# A nanobody against a tail protein from a viral metagenome

The target is a tail protein from a viral metagenome, possibly a single domain of it: MAVTKLAGQGRQNGYNTCVIADEGTTSAAVDTEGYGITGLLIPTIDTANLTFTVSNLSDGTFYTVKDMDGSTFTITAGTGAFAVGSDDLSPLFGYRFIKVVSSATQSTAAVTFTFTLKG

The starting nanobody, numbered sequentially rather than by an antibody scheme: QVQLQESGGGLVQAGGSLRLSCTVSGRLLSPSSIGWFRQAAGKGREFVAAMSWEDDASYHTDSVKGRFTISKDSAKNTMYLQMNSLKPEDTAVYYCAHYNSRVDLHRAEKYGNWGQGTQVTVSS

All structures and binding effects described here are computed, and none is measured.

## CDR3 and the target's Thr74–Ala77 strand

The first design combines Ala57→Gly in CDR2 with Val103→Thr in CDR3. Ala57 only grazes the target's Thr47, Thr76, Ala77 and Gly78, while Val103 nestles against its Phe73, Ile75 and Asp88. The prediction flags a large loss of affinity, and the starting nanobody remains the working design. The complex no longer has a well-defined arrangement. Threonine keeps valine's shape but puts a hydroxyl beside greasy side chains, and glycine may loosen CDR2, so either edit could be responsible.

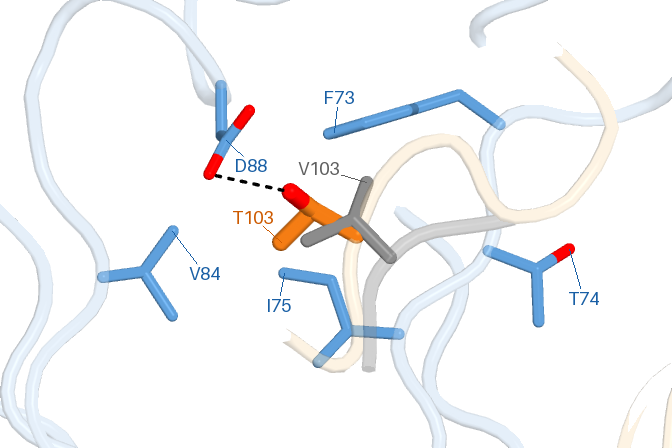
Val103→Thr near the target's Phe73, Ile75 and Asp88, with the old side chain in gray, the new one in orange and target residues in blue. The close-ups each come from a single predicted structure, whose polar contacts are dashed; the text counts only contacts that most of the models share.

Next, Val103→Tyr comes with His106→Tyr, replacing the same valine and a histidine that hydrogen-bonds to the target's Ser71. With these edits, binding should weaken sharply, and both are dropped. The nanobody cannot be placed reliably. Tyrosine may be too large for the valine's site, though losing the histidine's bond could also matter.

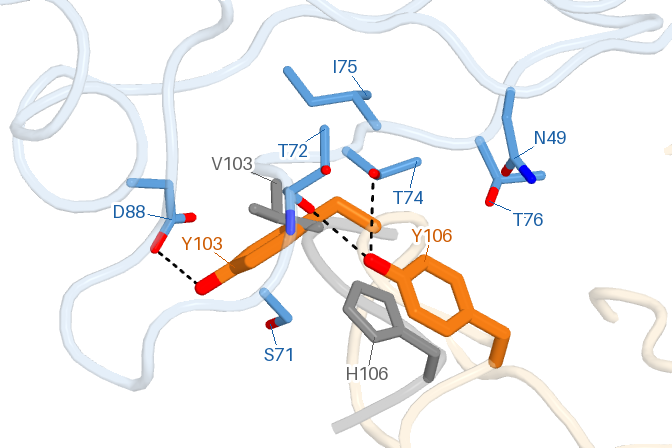
Val103→Tyr and His106→Tyr, with the target's Ser71, Thr74, Ile75 and Asp88.

Asp104→Gly removes a side chain that lies against the target's Phe73, close to the like charge of its Asp67. Asp104 also holds the target's Thr74 backbone through both main chain and side chain. The edit seems highly unfavorable to predicted binding and is not kept. No trustworthy docking emerges. Glycine removes the charge repulsion, but it gives up the side-chain hydrogen bond and probably makes this stretch too flexible to pair well with the strand.

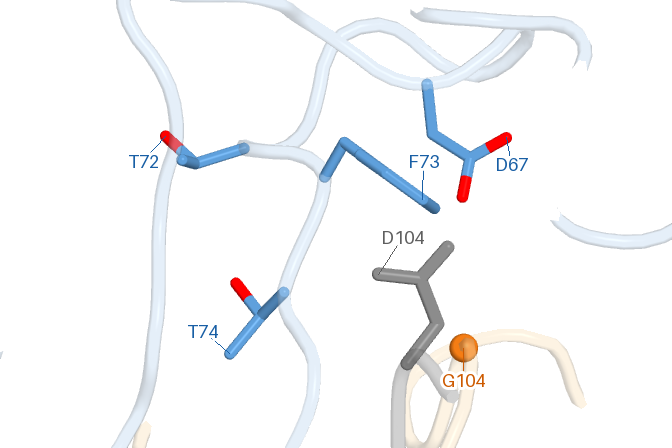
Asp104→Gly beside the target's Asp67, Phe73 and Thr74.

Val103→Lys, on its own, puts a long, charged side chain where valine meets the target's Phe73, Ile75 and Asp88. The modeled complex is strongly destabilized, so valine stays. The binding geometry becomes uncertain. A salt bridge to Asp88 looks plausible on paper, but the site appears to need compact, nonpolar packing more than a complementary charge.

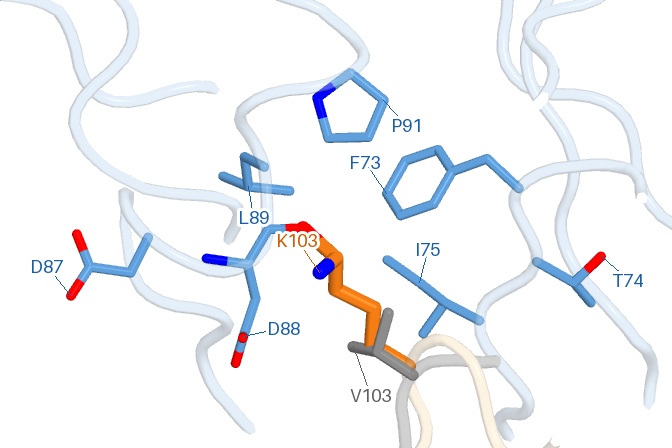
Val103→Lys among the target's Phe73, Ile75, Asp87 and Asp88.

Val103→Arg is then paired with Leu105→Gln, which replaces a leucine resting on the target's Thr76. The calculation again flags a large affinity loss, and neither edit goes forward. There is no dependable interface to inspect. Arginine likely shares lysine's difficulty, but the cost of a polar residue at 105 cannot be separated from it.

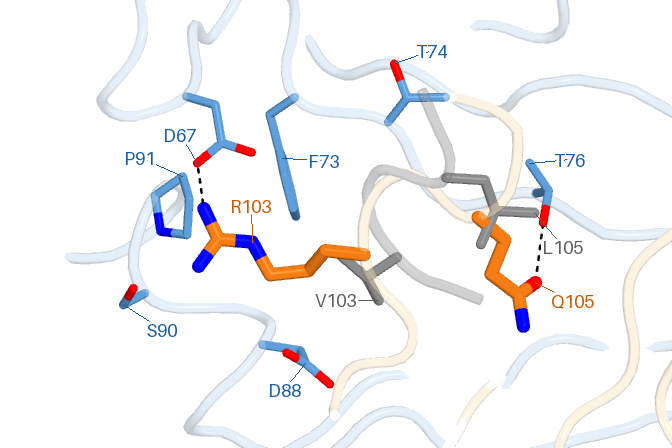
Val103→Arg and Leu105→Gln, with the target's Phe73, Thr76 and Asp88.

Ser101→Ala and Glu109→Leu flank this segment. Ser101 just brushes the target's Asp88, and Glu109 sits near the like charge of its Asp69. Once both are applied, the hold on the target should be far weaker, and the working design is unchanged. The model settles on no clear placement. Such marginal contacts do not explain the result; perhaps one of these residues helps shape CDR3.

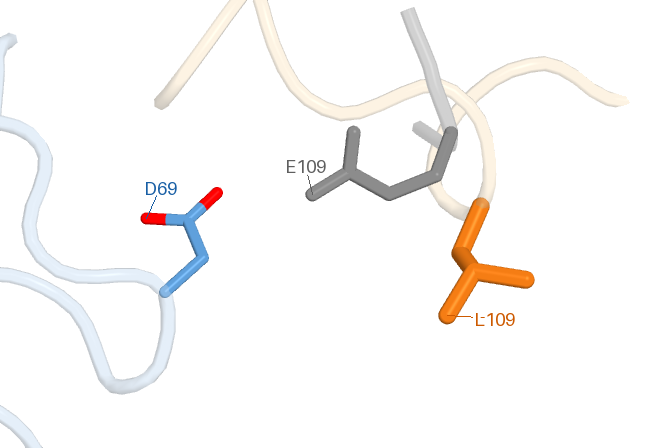
Glu109→Leu near the target's Asp69.

## CDR2 between the target's Asn49 and Thr79

Asp55→Gln and Ser58→Lys both alter CDR2, where Asp55 leans on the target's Thr79 and Ser58 lightly touches its Thr47 and Thr76. The pair appears unfavorable to predicted binding and is set aside. Gln55 lies along the target's Thr76, Ala77 and Gly78 and hydrogen-bonds to the backbone of Gly78 and Thr79, while the Lys58 main chain bonds to the target's Asn49. In CDR3, His106 settles against the target's Ser71, but Leu105 loses Thr76. The new bonds may come at the price of a shifted, poorer fit.

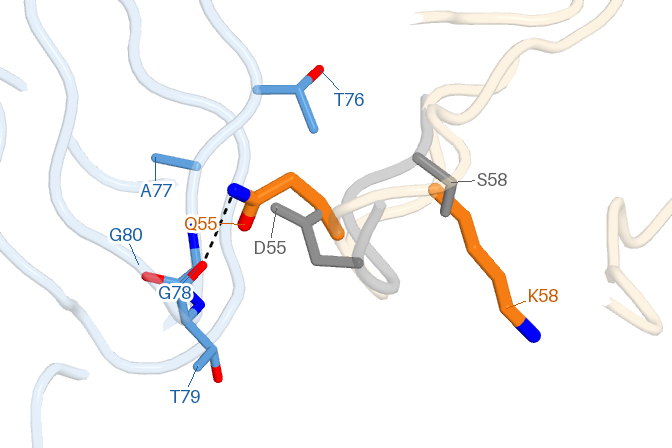
Asp55→Gln and Ser58→Lys by the target's Thr76 through Gly80, with the old binder laid onto the new pose.

Glu54→Asp shortens a side chain with no lasting target contact, and Tyr59→Ser removes a ring that rests on the target's Asn49. In the model this stabilizes the complex, and the result becomes the working design. Asp54 still makes no steady contact, but Ser59 hydrogen-bonds to Asn49. The binder's Asp55 also gains a bond to the target's Thr79 backbone, and Ala57 now sits against Thr76. A small hydroxyl plausibly suits the asparagine amide and lets CDR2 seat more closely, although neither edit is tested alone.

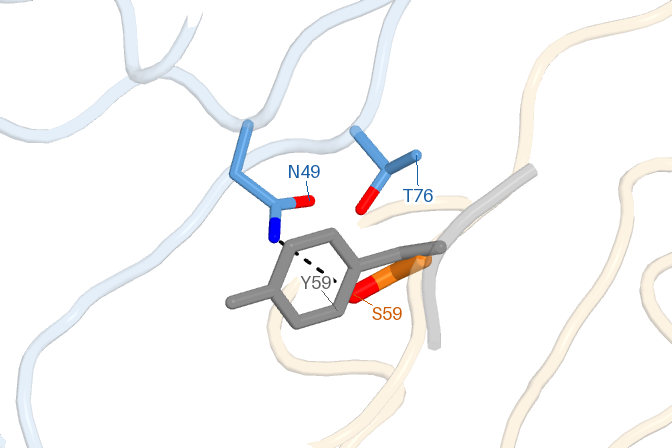
Tyr59→Ser with the target's Asn49 and Thr76.

## CDR3 from the target's Asp67 to Phe82

Asp104→Asn neutralizes the aspartate that grips the target's Thr74 near Asp67. It comes with Arg107→Lys, at a residue that lies against the target's Asp67 and forms salt bridges to it and to Asp69. The prediction is essentially no change in affinity, so the working design keeps aspartate and arginine. Asn104 preserves the Thr74 bonds and hydrogen-bonds to Asp67, though it no longer leans on Phe73. Lys107 reproduces the arginine's contacts, suggesting that either positive side chain can serve this acidic patch.

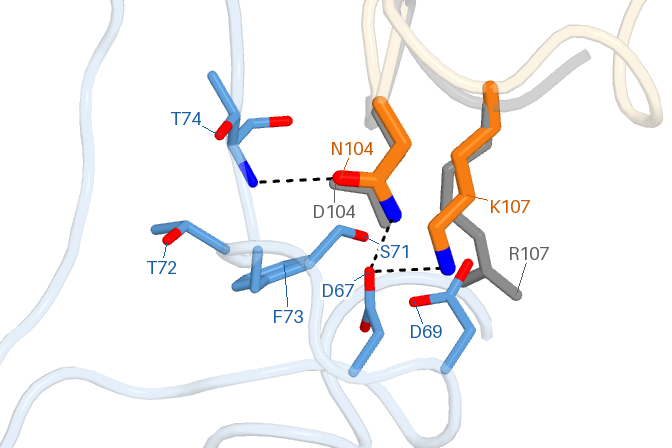
Asp104→Asn and Arg107→Lys with the target's Asp67, Asp69 and Thr74.

The following design takes Asp104→Asn alone, changing the same Thr74 partner while leaving Arg107 in place. Binding is expected to weaken, and the edit is not adopted. Asn104 makes the same contacts as in the paired design, so the contacts do not explain the difference. Lys107 apparently offsets the cost of asparagine. One possibility is that Asp104 helps position Arg107, making its charge useful despite the nearby target aspartate.

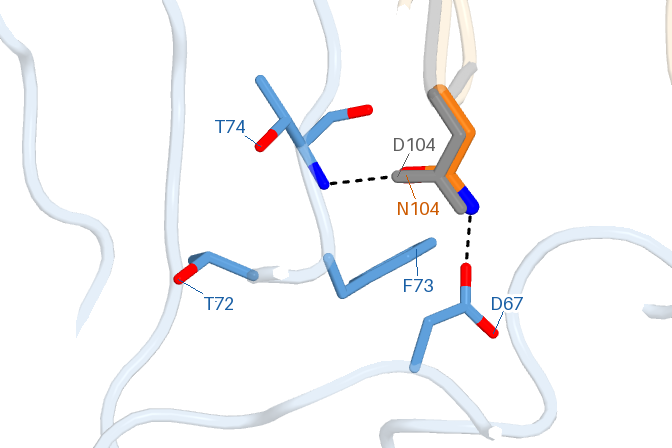
Asp104→Asn with the target's Asp67, Phe73 and Thr74.

Val103→Phe offers a larger, purely hydrophobic side chain to the valine's partners, the target's Phe73, Ile75 and Asp88. It looks very damaging to computed binding, and valine is retained. The nanobody's position is again poorly determined. Since phenylalanine fails alone, as lysine does, greasiness is not enough: the site probably has room only for something about valine's size.

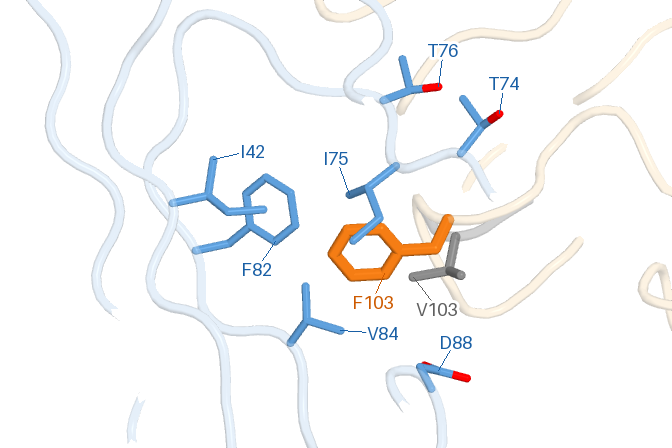
Val103→Phe laid onto the earlier design's pose, near the target's Ile75, Phe82, Val84 and Asp88.

Ala57→Val is combined with Arg102→Thr. Ala57 sits against the target's Thr76 and Ala77, while Arg102 pairs backbone to backbone with Thr76 and lies on the target's Phe82. When the two are modeled, the complex is severely destabilized, and both are discarded. No convincing bound arrangement remains. Valine may crowd the strand, or threonine may be too short to cover Phe82.

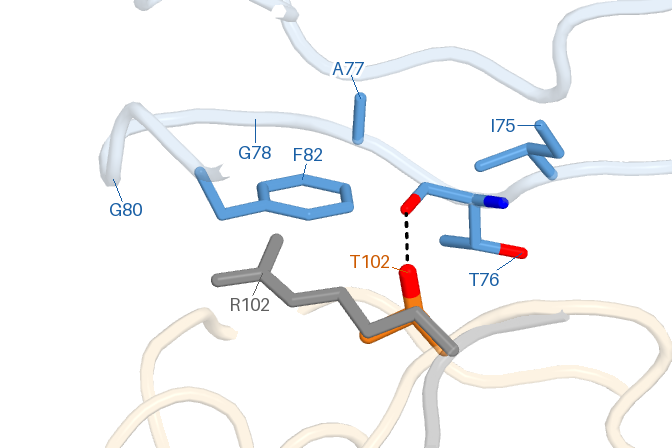
Arg102→Thr with the target's Thr76, Ala77 and Phe82.

## The edges of the interface

Ser58→Phe replaces a serine that only skims the target's Thr47, Asn49 and Thr76, and Ala108→Pro changes a CDR3 residue with no persistent target contact. The prediction flags an affinity gain, and both edits enter the working design. Phe58 rests on Thr47, while Pro108 still has no steady partner. The ring probably covers surface that serine cannot reach, and proline may stiffen CDR3, but their shares of the gain are unknown.

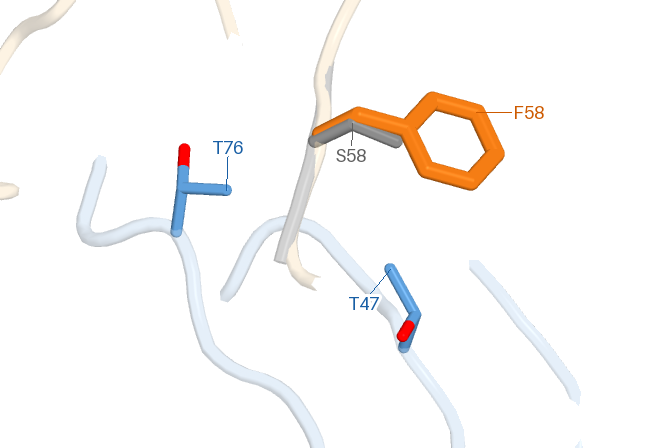
Ser58→Phe beside the target's Thr47 and Thr76.

Ser33→Asn is a single edit in CDR1, at a residue with no regular contact with the target. With it, binding should strengthen, and it joins the working design. Asn33 makes no steady contact either. Instead, the main chain of the binder's Asp56 gains a hydrogen bond to the target's Thr47, while Ala57 leaves Thr76. The benefit is presumably indirect, with CDR1 adjusting how the neighboring CDR2 is presented.

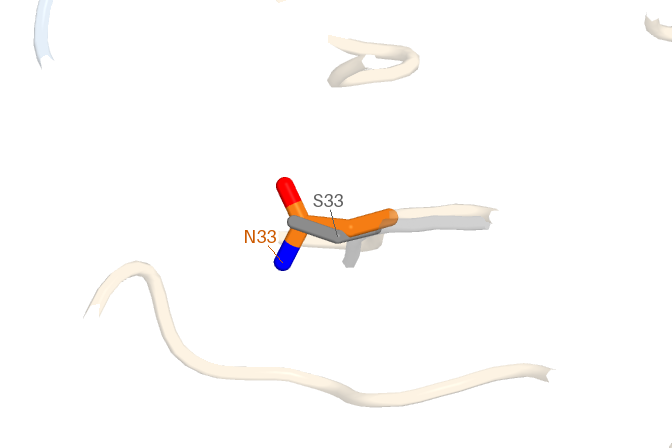
Ser33→Asn, with no target residue close enough to be drawn.

## Charged residues along the target's Thr74–Phe82 stretch

Asp56→Arg and Asp104→Tyr each replace an aspartate. Asp56 by now lies against the target's Thr79 and hydrogen-bonds to it and to Thr47 through main chain and side chain, while Asp104 holds the target's Thr74. The combination seems strongly unfavorable to predicted binding and is left behind.

Arg56 has no stable contact. Tyr104 lies among the target's Asp67, Phe73, Asp88 and Pro91 and bonds to the Asp88 backbone, but the Thr74 bonds are gone. The binder's Asp55 trades the target's Gly80 for Gly78, and Ala57 loses Ala77, while Arg102 gains packing with Thr76 and His106 a bond to Asp69. These additions apparently cannot replace the hydrogen bonds lost in both loops.

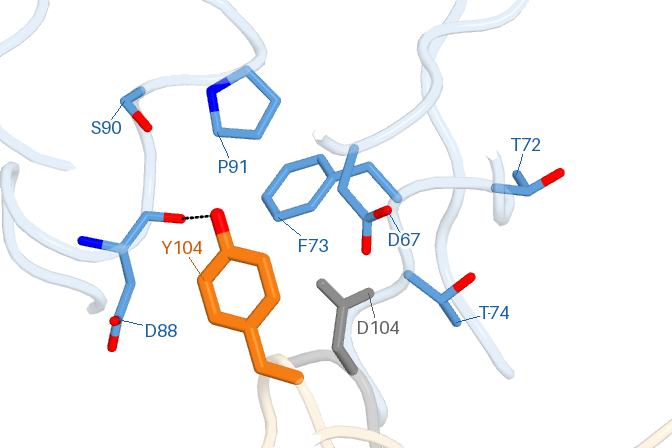
Asp104→Tyr among the target's Asp67, Phe73, Thr74, Asp88 and Pro91.

Asp55→Asn and Phe58→Tyr are chemically modest edits. Asp55 lies against the target's Thr79 and Gly80 and hydrogen-bonds to their backbone, and Phe58 covers its Thr47. The modeled complex is greatly destabilized, so the working design stands. Tyr58 still meets Thr47, but Asn55 holds only Thr79, and the binder's Asp56 loses its bonds to Thr47 and to the Thr79 backbone. A carboxylate can accept hydrogen bonds on both oxygens, which may suit this loop better than an amide, though the tyrosine hydroxyl could also disturb CDR2.

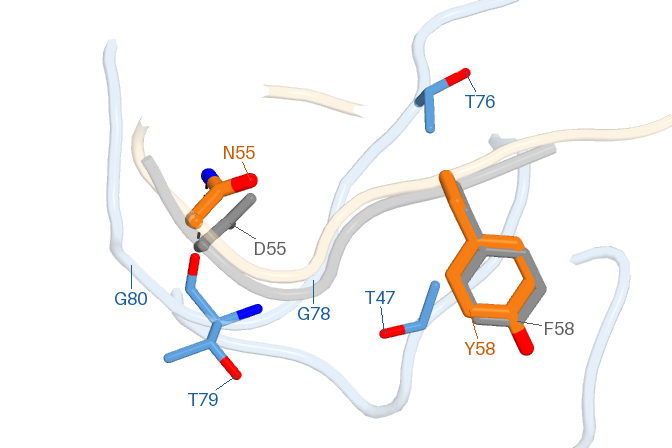
Asp55→Asn and Phe58→Tyr with the target's Thr47, Thr79 and Gly80.

Arg102→Glu reverses the charge of a residue that lies on the target's Phe82 and now bonds to its Thr76 backbone through both main chain and side chain. The calculation flags a large loss of affinity, and arginine stays. The nanobody has no reliable placement. Glutamate cannot donate arginine's side-chain hydrogen bond and brings negative charge to an already acidic face. Like threonine, it is probably a poor substitute for the long side chain over Phe82.

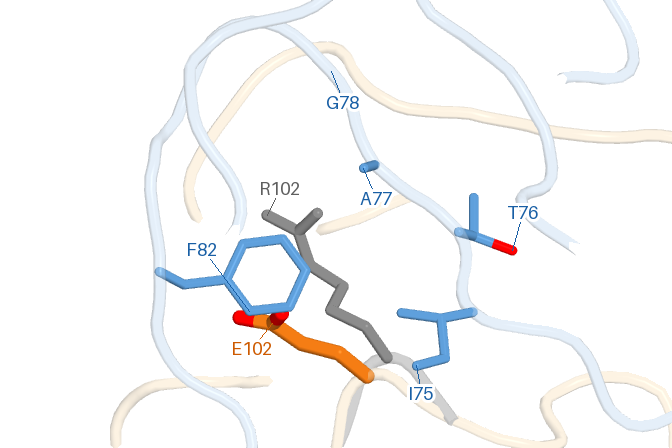
Arg102→Glu laid onto the earlier design's pose, near the target's Thr76 and Phe82.

## The whole interface

The best design overall carries Ser33→Asn, Glu54→Asp, Ser58→Phe, Tyr59→Ser and Ala108→Pro. It is predicted to bind far better than the starting nanobody, with a confidently modeled interface.

Its sequence is: QVQLQESGGGLVQAGGSLRLSCTVSGRLLSPSNIGWFRQAAGKGREFVAAMSWDDDAFSHTDSVKGRFTISKDSAKNTMYLQMNSLKPEDTAVYYCAHYNSRVDLHRPEKYGNWGQGTQVTVSS

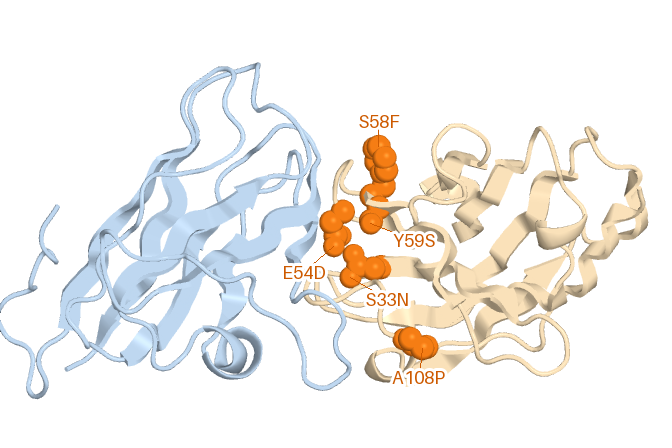
The final complex, with the target in pale blue, the binder in pale orange and side chains that differ from the start as orange spheres.

The predictions favor a CDR3 that pairs with the target's strand at Thr74 and Thr76. That means a long, positive Arg102 over the target's Phe82, a compact, nonpolar Val103 against its Phe73 and Ile75, and Asp104 holding its Thr74 backbone. The binder's position 107 should offer a positive charge to the target's Asp67 and Asp69. Leu105 on the target's Thr76 and His106 at its Ser71 complete this side, though neither is tested alone.

In CDR2, the models favor aspartates at 55 and 56 for the target's Thr79–Gly80 loop and Thr47, a small Ala57, an aromatic Phe58 on Thr47, and a short polar Ser59 for Asn49. Asn33 appears to help from outside the interface, and Asp54 and Pro108 may do so too.

They argue against bulk or positive charge at 103, negative charge at 102, glycine or asparagine as a lone change at 104, and edits that trade away the backbone hydrogen bonds to the target's Thr74, Thr79 and Gly80. Relieving an apparent charge clash is not, by itself, enough to improve predicted binding.